User: The target is an Hda lid domain-containing protein, with this sequence: MQPAQIPMNFQFRAATGREDFLVTPANEDAVAWIDKWPDWPMRSLLLVGPSGSGKTHLTQVWQTRNDAQIIEAGKLDHLGIEEISRLAAGPLAIEDIGPGLKEDILFHLFNLVQEKGGSLLLTALSPPGAWGLTLADLSSRLGTVPIGRIDEPDDALFAALVVKLFSDRQLAVTPDVVQYIVQRLERSFAEARRFVMRLDNSALAKKRKITISLLREVFKEEQG

The starting design is a 64-residue minibinder: SDEQKLVNMVQNPEEVAKAAGLGKFTGYDKLSKDKKKNVLIAIAEYHQSGDKKEFEKSLKEVYS

Folding the sequences together gives this model.
Amino acid sequence: MQPAQIPMNFQFRAATGREDFLVTPANEDAVAWIDKWPDWPMRSLLLVGPSGSGKTHLTQVWQTRNDAQIIEAGKLDHLGIEEISRLAAGPLAIEDIGPGLKEDILFHLFNLVQEKGGSLLLTALSPPGAWGLTLADLSSRLGTVPIGRIDEPDDALFAALVVKLFSDRQLAVTPDVVQYIVQRLERSFAEARRFVMRLDNSALAKKRKITISLLREVFKEEQG
Amino acid sequence: SDEQKLVNMVQNPEEVAKAAGLGKFTGYDKLSKDKKKNVLIAIAEYHQSGDKKEFEKSLKEVYS
């Protein structure tokens, strides 16, 4: 649906699917790897990119294709052996891998995913060399996992996308409003779309124009 | 999508201008960072409006 209607009573997730995910020079490598699922070497993929690059959004796009479970890396040690085994049989994402990783658990997951035929999507800010790995078997296994990179988006492109989002909602905004947003917002199209909608709704609810003053208030509210 | 079309257009800003009959505006790669941004904003506005006259006005301001 489209098309259009209707604040819709029907929850259809097509609007959050792959065709809605914006492919840019900064993310095209990562998108290409996601599109190859389930055909990944070692049934695994690592997405690497800076904070705010859209790693989580791309993971959620992948999730809409297969209903993957998504788990924060910092919570891996909360999983029991039976749950790990069950998760390894299907699509699984582990987000925000970095220093302090429970290496023995992740290595076990790699082995179980191969045995049970699941898929393993990993996300991180940096490649494995920066994770402080001490388990040689894990380092070796990670060396065989493809890496989908997401770079920081270009500022000029992001500004143009922000202008388009306001124009689509028939909102007149000044260049200083656009510049303020570009300087402060996570640089993904999904985040820009979300923020513009929130800003429009806040302006409507408060009966205010979209100004720097309103922007400061909305950004402060989101930090809380 | 419509956003994807914009992304593709802004990767080739001089080709967009040429297709609009505004091919005299060249040298995008030599523009300052702020001027490059203004060209891409003008393309986004042109993509939405189809208004060649306003697009030309914006390019004249940037390239002058």

Where do they meet?

Expert: Binder helix 1 lies against a target loop, L22 to P25, and reaches the target's K164 and F189. Binder helix 3 rests on a helical stretch of the target that includes A156, A159, A160, V163 and S167. All structures and outcomes here are computed predictions, plausible but untested by experiment. Each step is compared with the working design, meaning the best variant so far.

User: Does S to Y at position 1 make the binder stick better?

Expert: No, predicted binding is worse. The binder's S1 sits in a loop at the tip of the chain, with no stable target contact. The tyrosine variant cannot be placed reliably, so the contacts leave the loss unexplained.

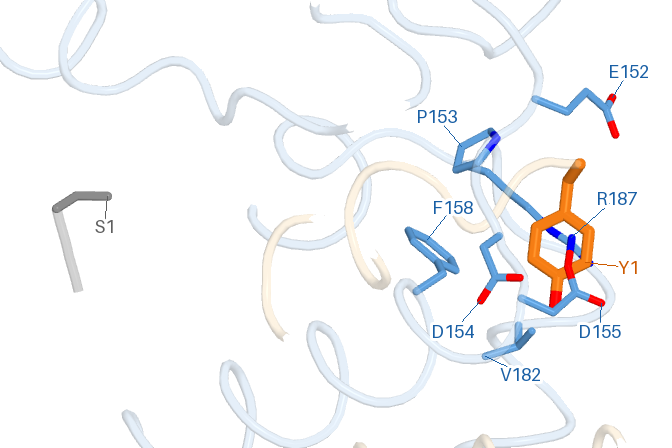
S to Y at position 1, overlaid on the earlier pose near target D154, D155 and F158, with the old side chain gray, the new one orange and target residues blue. In every panel, a dashed line is a polar contact in that particular model; the text counts only contacts that most of the models share.

User: Would you expect K to T at position 37 to loosen the hold?

Expert: No, the modelled hold tightens, and this becomes the working design. In helix 3, the lysine lies against target A156 and A159, while threonine touches only A156. A short, uncharged side chain may suit these small nonpolar residues better than a long, charged one.

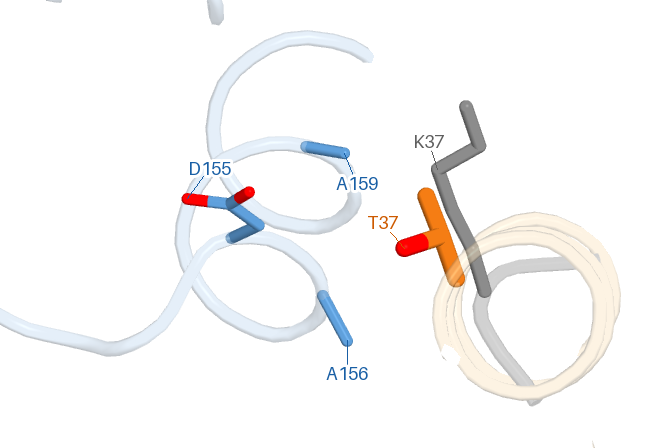
K to T at position 37, beside target D155, A156 and A159.

User: Up, down, or flat: binding after E to R at position 3?

Expert: Far down, by prediction. The binder's E3, in helix 1, touches target F189 and forms a salt bridge with target K164. The arginine variant has no dependable pose, but a positive charge beside that lysine could turn attraction into repulsion.

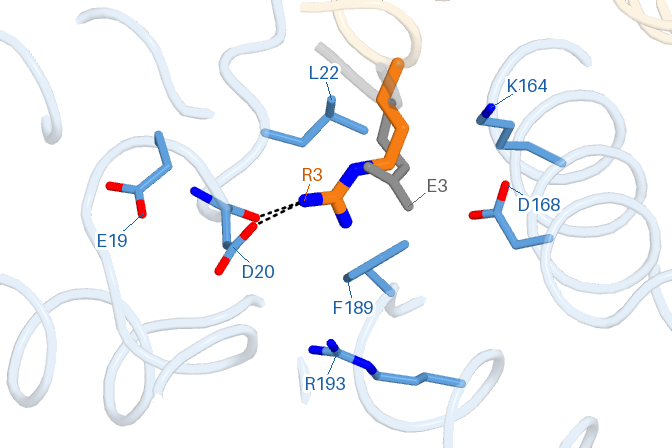
E to R at position 3, near target K164, D168 and F189.

User: Rate E to D at position 3, K to V at position 36 and I to V at position 41 together: helps, hurts, or neutral?

Expert: Hurts badly in the prediction, and the pose becomes uncertain. The binder's K36 only grazes target A156, whereas its E3 reaches target K164 and F189, and its I41 covers target A159 and V163. Shortening those last two side chains may leave gaps, though no swap is isolated.

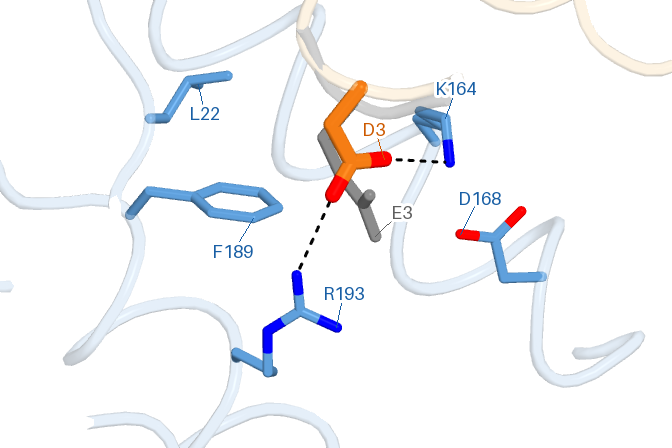
E to D at position 3, near target K164, D168 and F189.

User: Does the binder stick better with Q to I at position 4, A to Y at position 44 and Q to K at position 48?

Expert: No, expected binding is far worse, with no reliable placement. Isoleucine cannot reproduce the hydrogen bond from binder Q4 to the backbone of target V23. In helix 3, tyrosine may crowd target A160, and lysine brings a charge to the position beside target S167. Any of these could contribute.

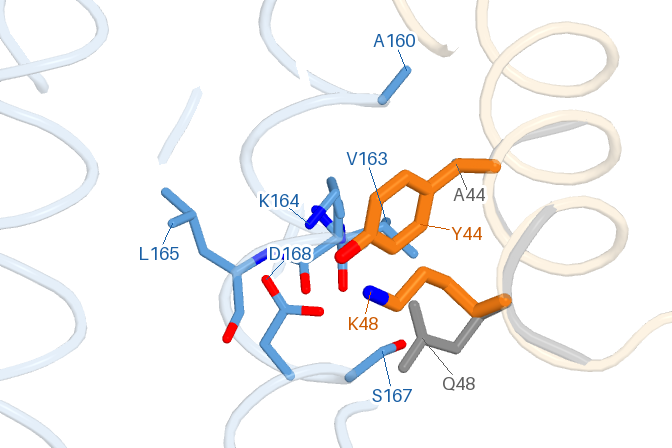
A to Y at position 44 and Q to K at position 48, overlaid on the earlier pose by target A160, V163 and S167.

User: Would E to L at position 3 loosen the hold?

Expert: Yes, it is predicted to loosen. Leucine keeps contact with target K164 and F189 and adds target L22 and L161. Elsewhere, binder V7, N38 and I41 gain contacts with target L157, Q179 and V178, respectively. However, position 3 loses its salt bridge, which may outweigh those gains in this design.

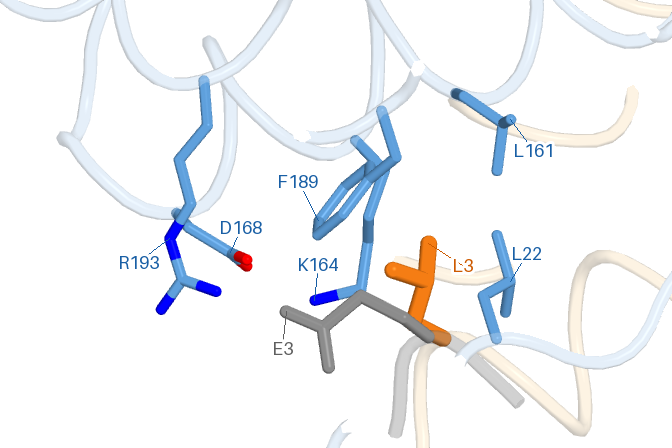
E to L at position 3, among target L22, L161, K164 and F189.

User: Up, down, or flat after K to H at position 33, K to E at position 36 and Q to F at position 48?

Expert: Sharply down in the model, which cannot settle on a pose. All three sit in helix 3. Mostly neutral histidine probably gives up the salt bridge from binder K33 to target D155, glutamate adds negative charge nearby, and phenylalanine replaces a polar neighbour of target S167. Their separate effects are unknown.

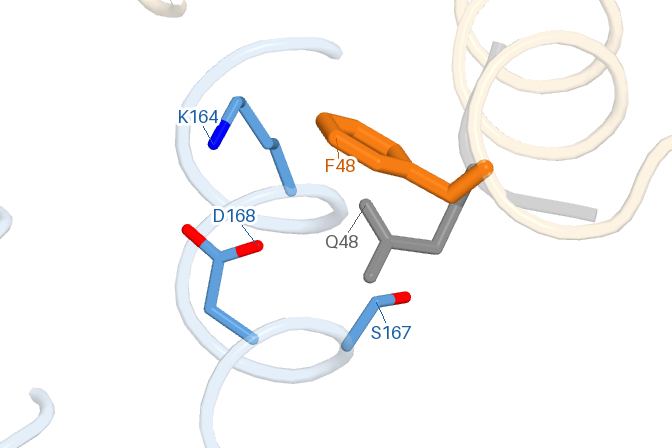
Q to F at position 48, overlaid on the earlier pose near target K164, S167 and D168.

User: How do you rate Q to F at position 4, V to Y at position 7 and L to M at position 40?

Expert: The set hurts predicted binding. Binder Q4 and V7 fit against the target loop from L22 to T24, and binder L40 meets target A156. Two aromatic rings may be too bulky for that loop, but there is no trustworthy pose to confirm it.

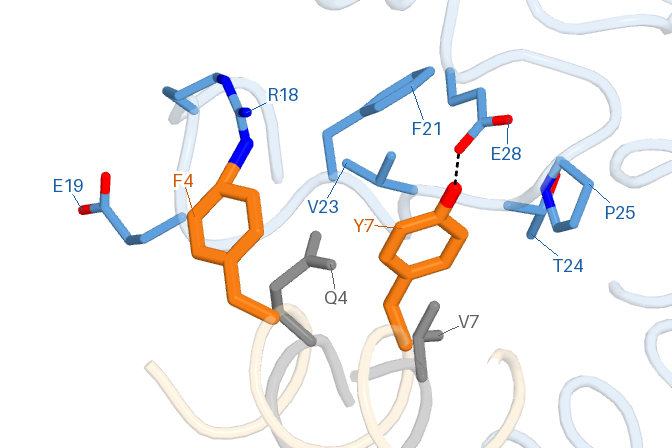
V to Y at position 7 and Q to F at position 4, near target V23, T24 and P25.

User: Does E to Q at position 45 make it stick better?

Expert: Yes, computed binding improves, and Q45 joins T37 in the working design. Either side chain at this helix 3 position only brushes target V163. Elsewhere, binder V7 now reaches target L157, and binder I41 reaches target V178. Removing the charge may let the binder settle closer, though the local contact does not show why.

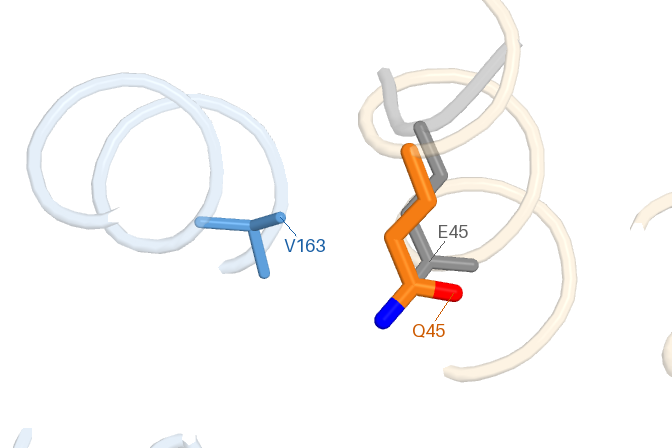
E to Q at position 45, beside target V163.

User: Would you expect a looser hold from L to P at position 6, Y to F at position 28 and L to F at position 40?

Expert: Yes, a far looser one is predicted, in a different pose. Binder L6 rests on target A160 and K164, while proline merely skims target V23. Loop position 28 loses its faint contact with target A156, which position 40 still touches. Proline may distort helix 1, since it lacks a backbone hydrogen bond donor, but the other swaps could share the blame.

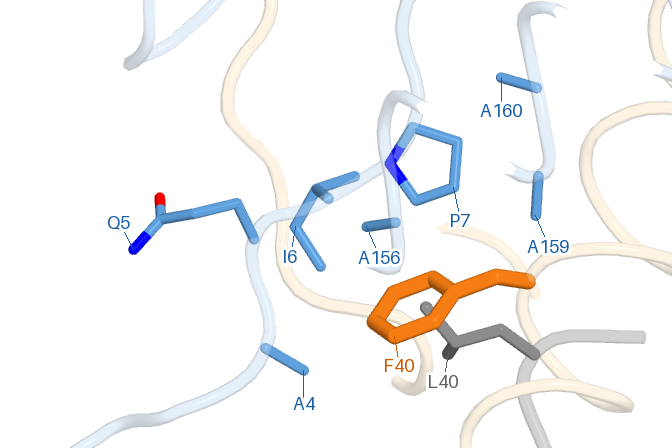
L to F at position 40, near target A156, A159 and A160.

User: Up, down, or flat: Q to E at position 4?

Expert: Predicted binding goes far down. Glutamine nestles against target L22 and V23 and hydrogen bonds to the V23 backbone. Glutamate hardly reaches L22, and the binder also loses contacts with target F189 and L157. The two side chains are similar in size, so the likely cause is trading an amide, which can donate a hydrogen bond, for a negative charge.

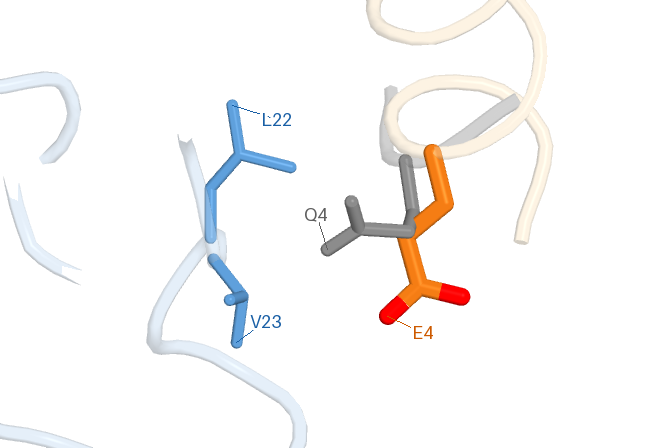
Q to E at position 4, beside target L22 and V23.

User: Rate V to F at position 7: helps, hurts, or neutral?

Expert: Hurts greatly, according to the model. Valine fits among target L22, T24 and L157, and phenylalanine trades L22 for P25. Despite some new contacts elsewhere, binder D2 loses its salt bridge to target K164, and binder E3 and Q4 leave target F189 and L22, respectively. The ring seems to nudge helix 1 out of place.

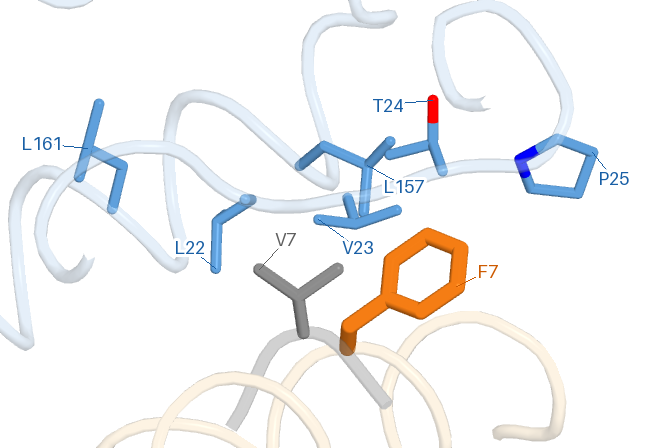
V to F at position 7, among target L22, T24, P25 and L157.

User: Does V to E at position 7 improve binding?

Expert: No, it is predicted to be much worse, and no convincing pose emerges. Glutamate would probably bury a charge against the target's nonpolar L22 and L157, where valine sits comfortably.

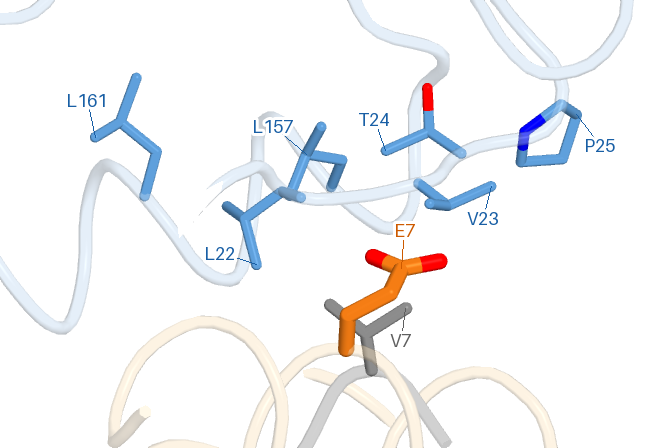
V to E at position 7, near target L22, T24 and L157.

User: Would A to E at position 44 loosen the hold?

Expert: Yes, the expected hold is far weaker. Alanine sits close against target A160 and V163. Glutamate meets target V163 and K164 instead, without forming a salt bridge, and binder Q4 slips off target L22. The space between the helices appears too tight for a long, charged side chain.

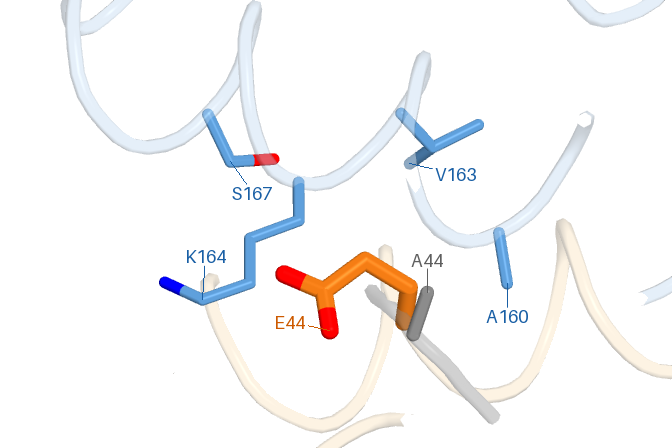
A to E at position 44, by target A160, V163 and K164.

User: Up, down, or flat after E to L at position 3, D to K at position 34 and L to A at position 40?

Expert: Far up, by prediction, and all three enter the working design. Leucine adds target L22 and L161 to its neighbours and removes a negative charge near target D168. Binder K34, in helix 3, hydrogen bonds through its backbone to target Q179, which the aspartate only grazes. Alanine keeps contact with target A156, and binder V10 now reaches it too.

Leucine alone lowers predicted binding in the earlier step, where it costs a salt bridge. Here binder E3 already lacks that bridge, so leucine may cost less, or the other swaps may supply the gain.

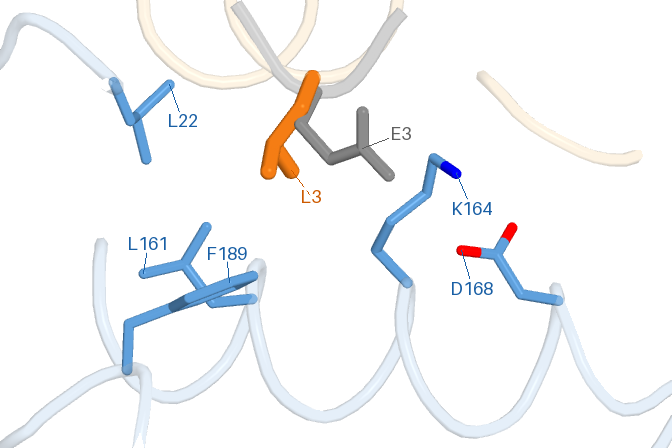
E to L at position 3, among target L22, L161, K164, D168 and F189.

User: Rate K to F at position 33, K to R at position 36 and A to G at position 44.

Expert: Together they hurt modelled binding. Phenylalanine touches target D155 but cannot keep the salt bridge, while arginine, like lysine, just skims target A156. Glycine gives up target A160 and most of the contact with V163, and binder L3 withdraws from target L22 and L161. Lost charge pairing and looser packing are both plausible causes.

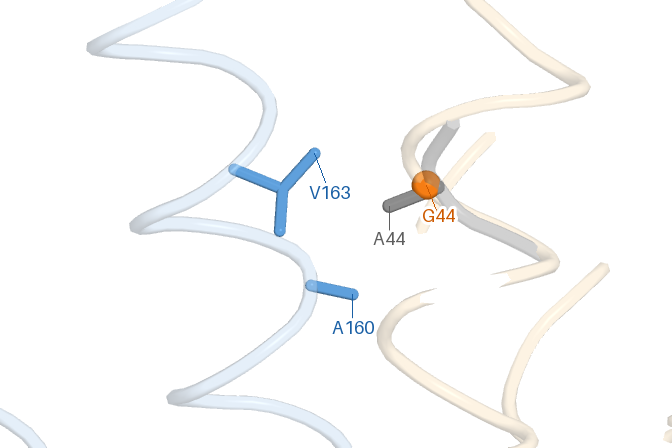
A to G at position 44, opposite target A160 and V163.

User: Does it stick better with V to L at position 7, K to D at position 34 and A to I at position 44?

Expert: No, computed binding is far worse. Leucine retains target L22 but loses T24 and L157. Aspartate keeps the backbone hydrogen bond to target Q179, yet puts a like charge near target D155. Isoleucine still meets target A160 and V163, but binder L6 and I41 lose target A160 and A159, respectively. Extra bulk and repulsion may both contribute.

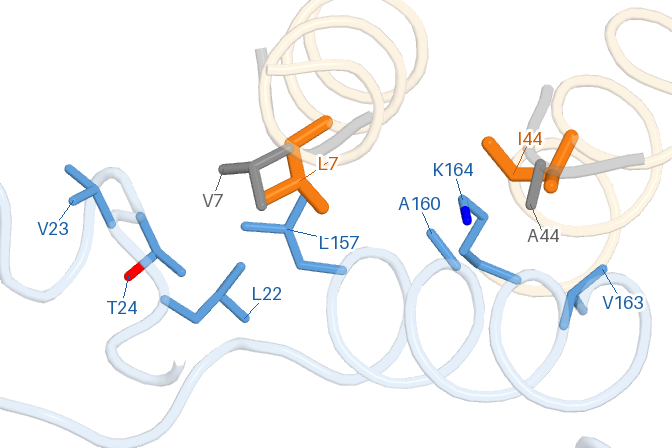
V to L at position 7 and A to I at position 44, with target L22, T24, L157, A160 and V163.

User: Would you expect D to E at position 2 to loosen the hold?

Expert: No, the predicted hold is about the same, and the working design keeps D2. This helix 1 aspartate forms a salt bridge with target K164, which glutamate scarcely touches, suggesting that the bridge adds little here.

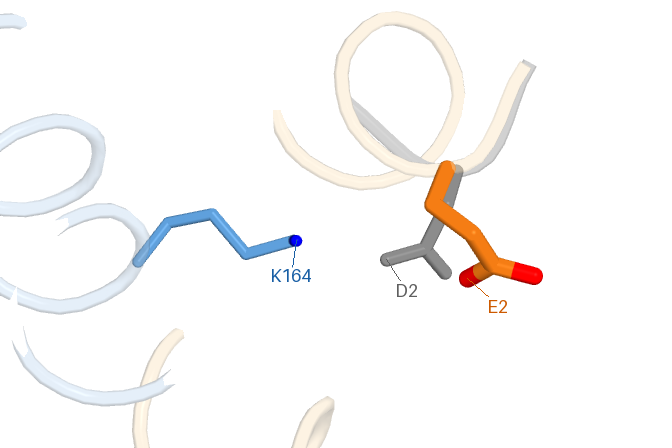
D to E at position 2, beside target K164.

User: Which design is best overall?

Expert: The one carrying L3, K34, T37, A40 and Q45. It is predicted to bind far better than the start, with a confidently modelled interface.

Its sequence is: SDLQKLVNMVQNPEEVAKAAGLGKFTGYDKLSKKKKTNVAIAIAQYHQSGDKKEFEKSLKEVYS

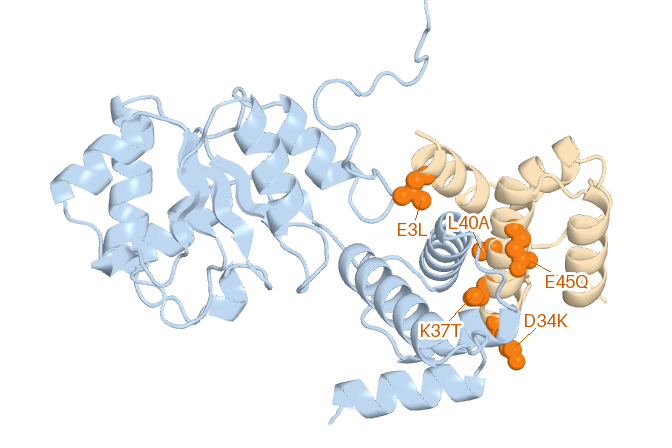
The whole final complex, with the target pale blue, the binder pale orange and side chains that differ from the start as orange spheres.

User: What does this target want from a binder?

Expert: On binder helix 1, the predictions favor an amide at position 4 for the backbone of target V23, and a compact valine at position 7 among target L22, T24 and L157. Leucine at position 6 covers target A160 and K164. Leucine at position 3 reaches target L161 and F189, but is favored only in combination with K34 and A40 on the binder.

On helix 3, they favor alanine at position 44 against target A160 and V163, and uncharged residues at positions 37 and 45. Combined swaps give less direct support to lysines at positions 33 and 34 near target D155, a small residue at 40, and isoleucine at 41 against target A159, V163 and V178.

They argue against arginine at position 3, negative charge at 4, 7 or 44, and an aromatic ring at 7. More tentatively, they disfavor proline within helix 1, and either glycine or a bulky side chain at 44.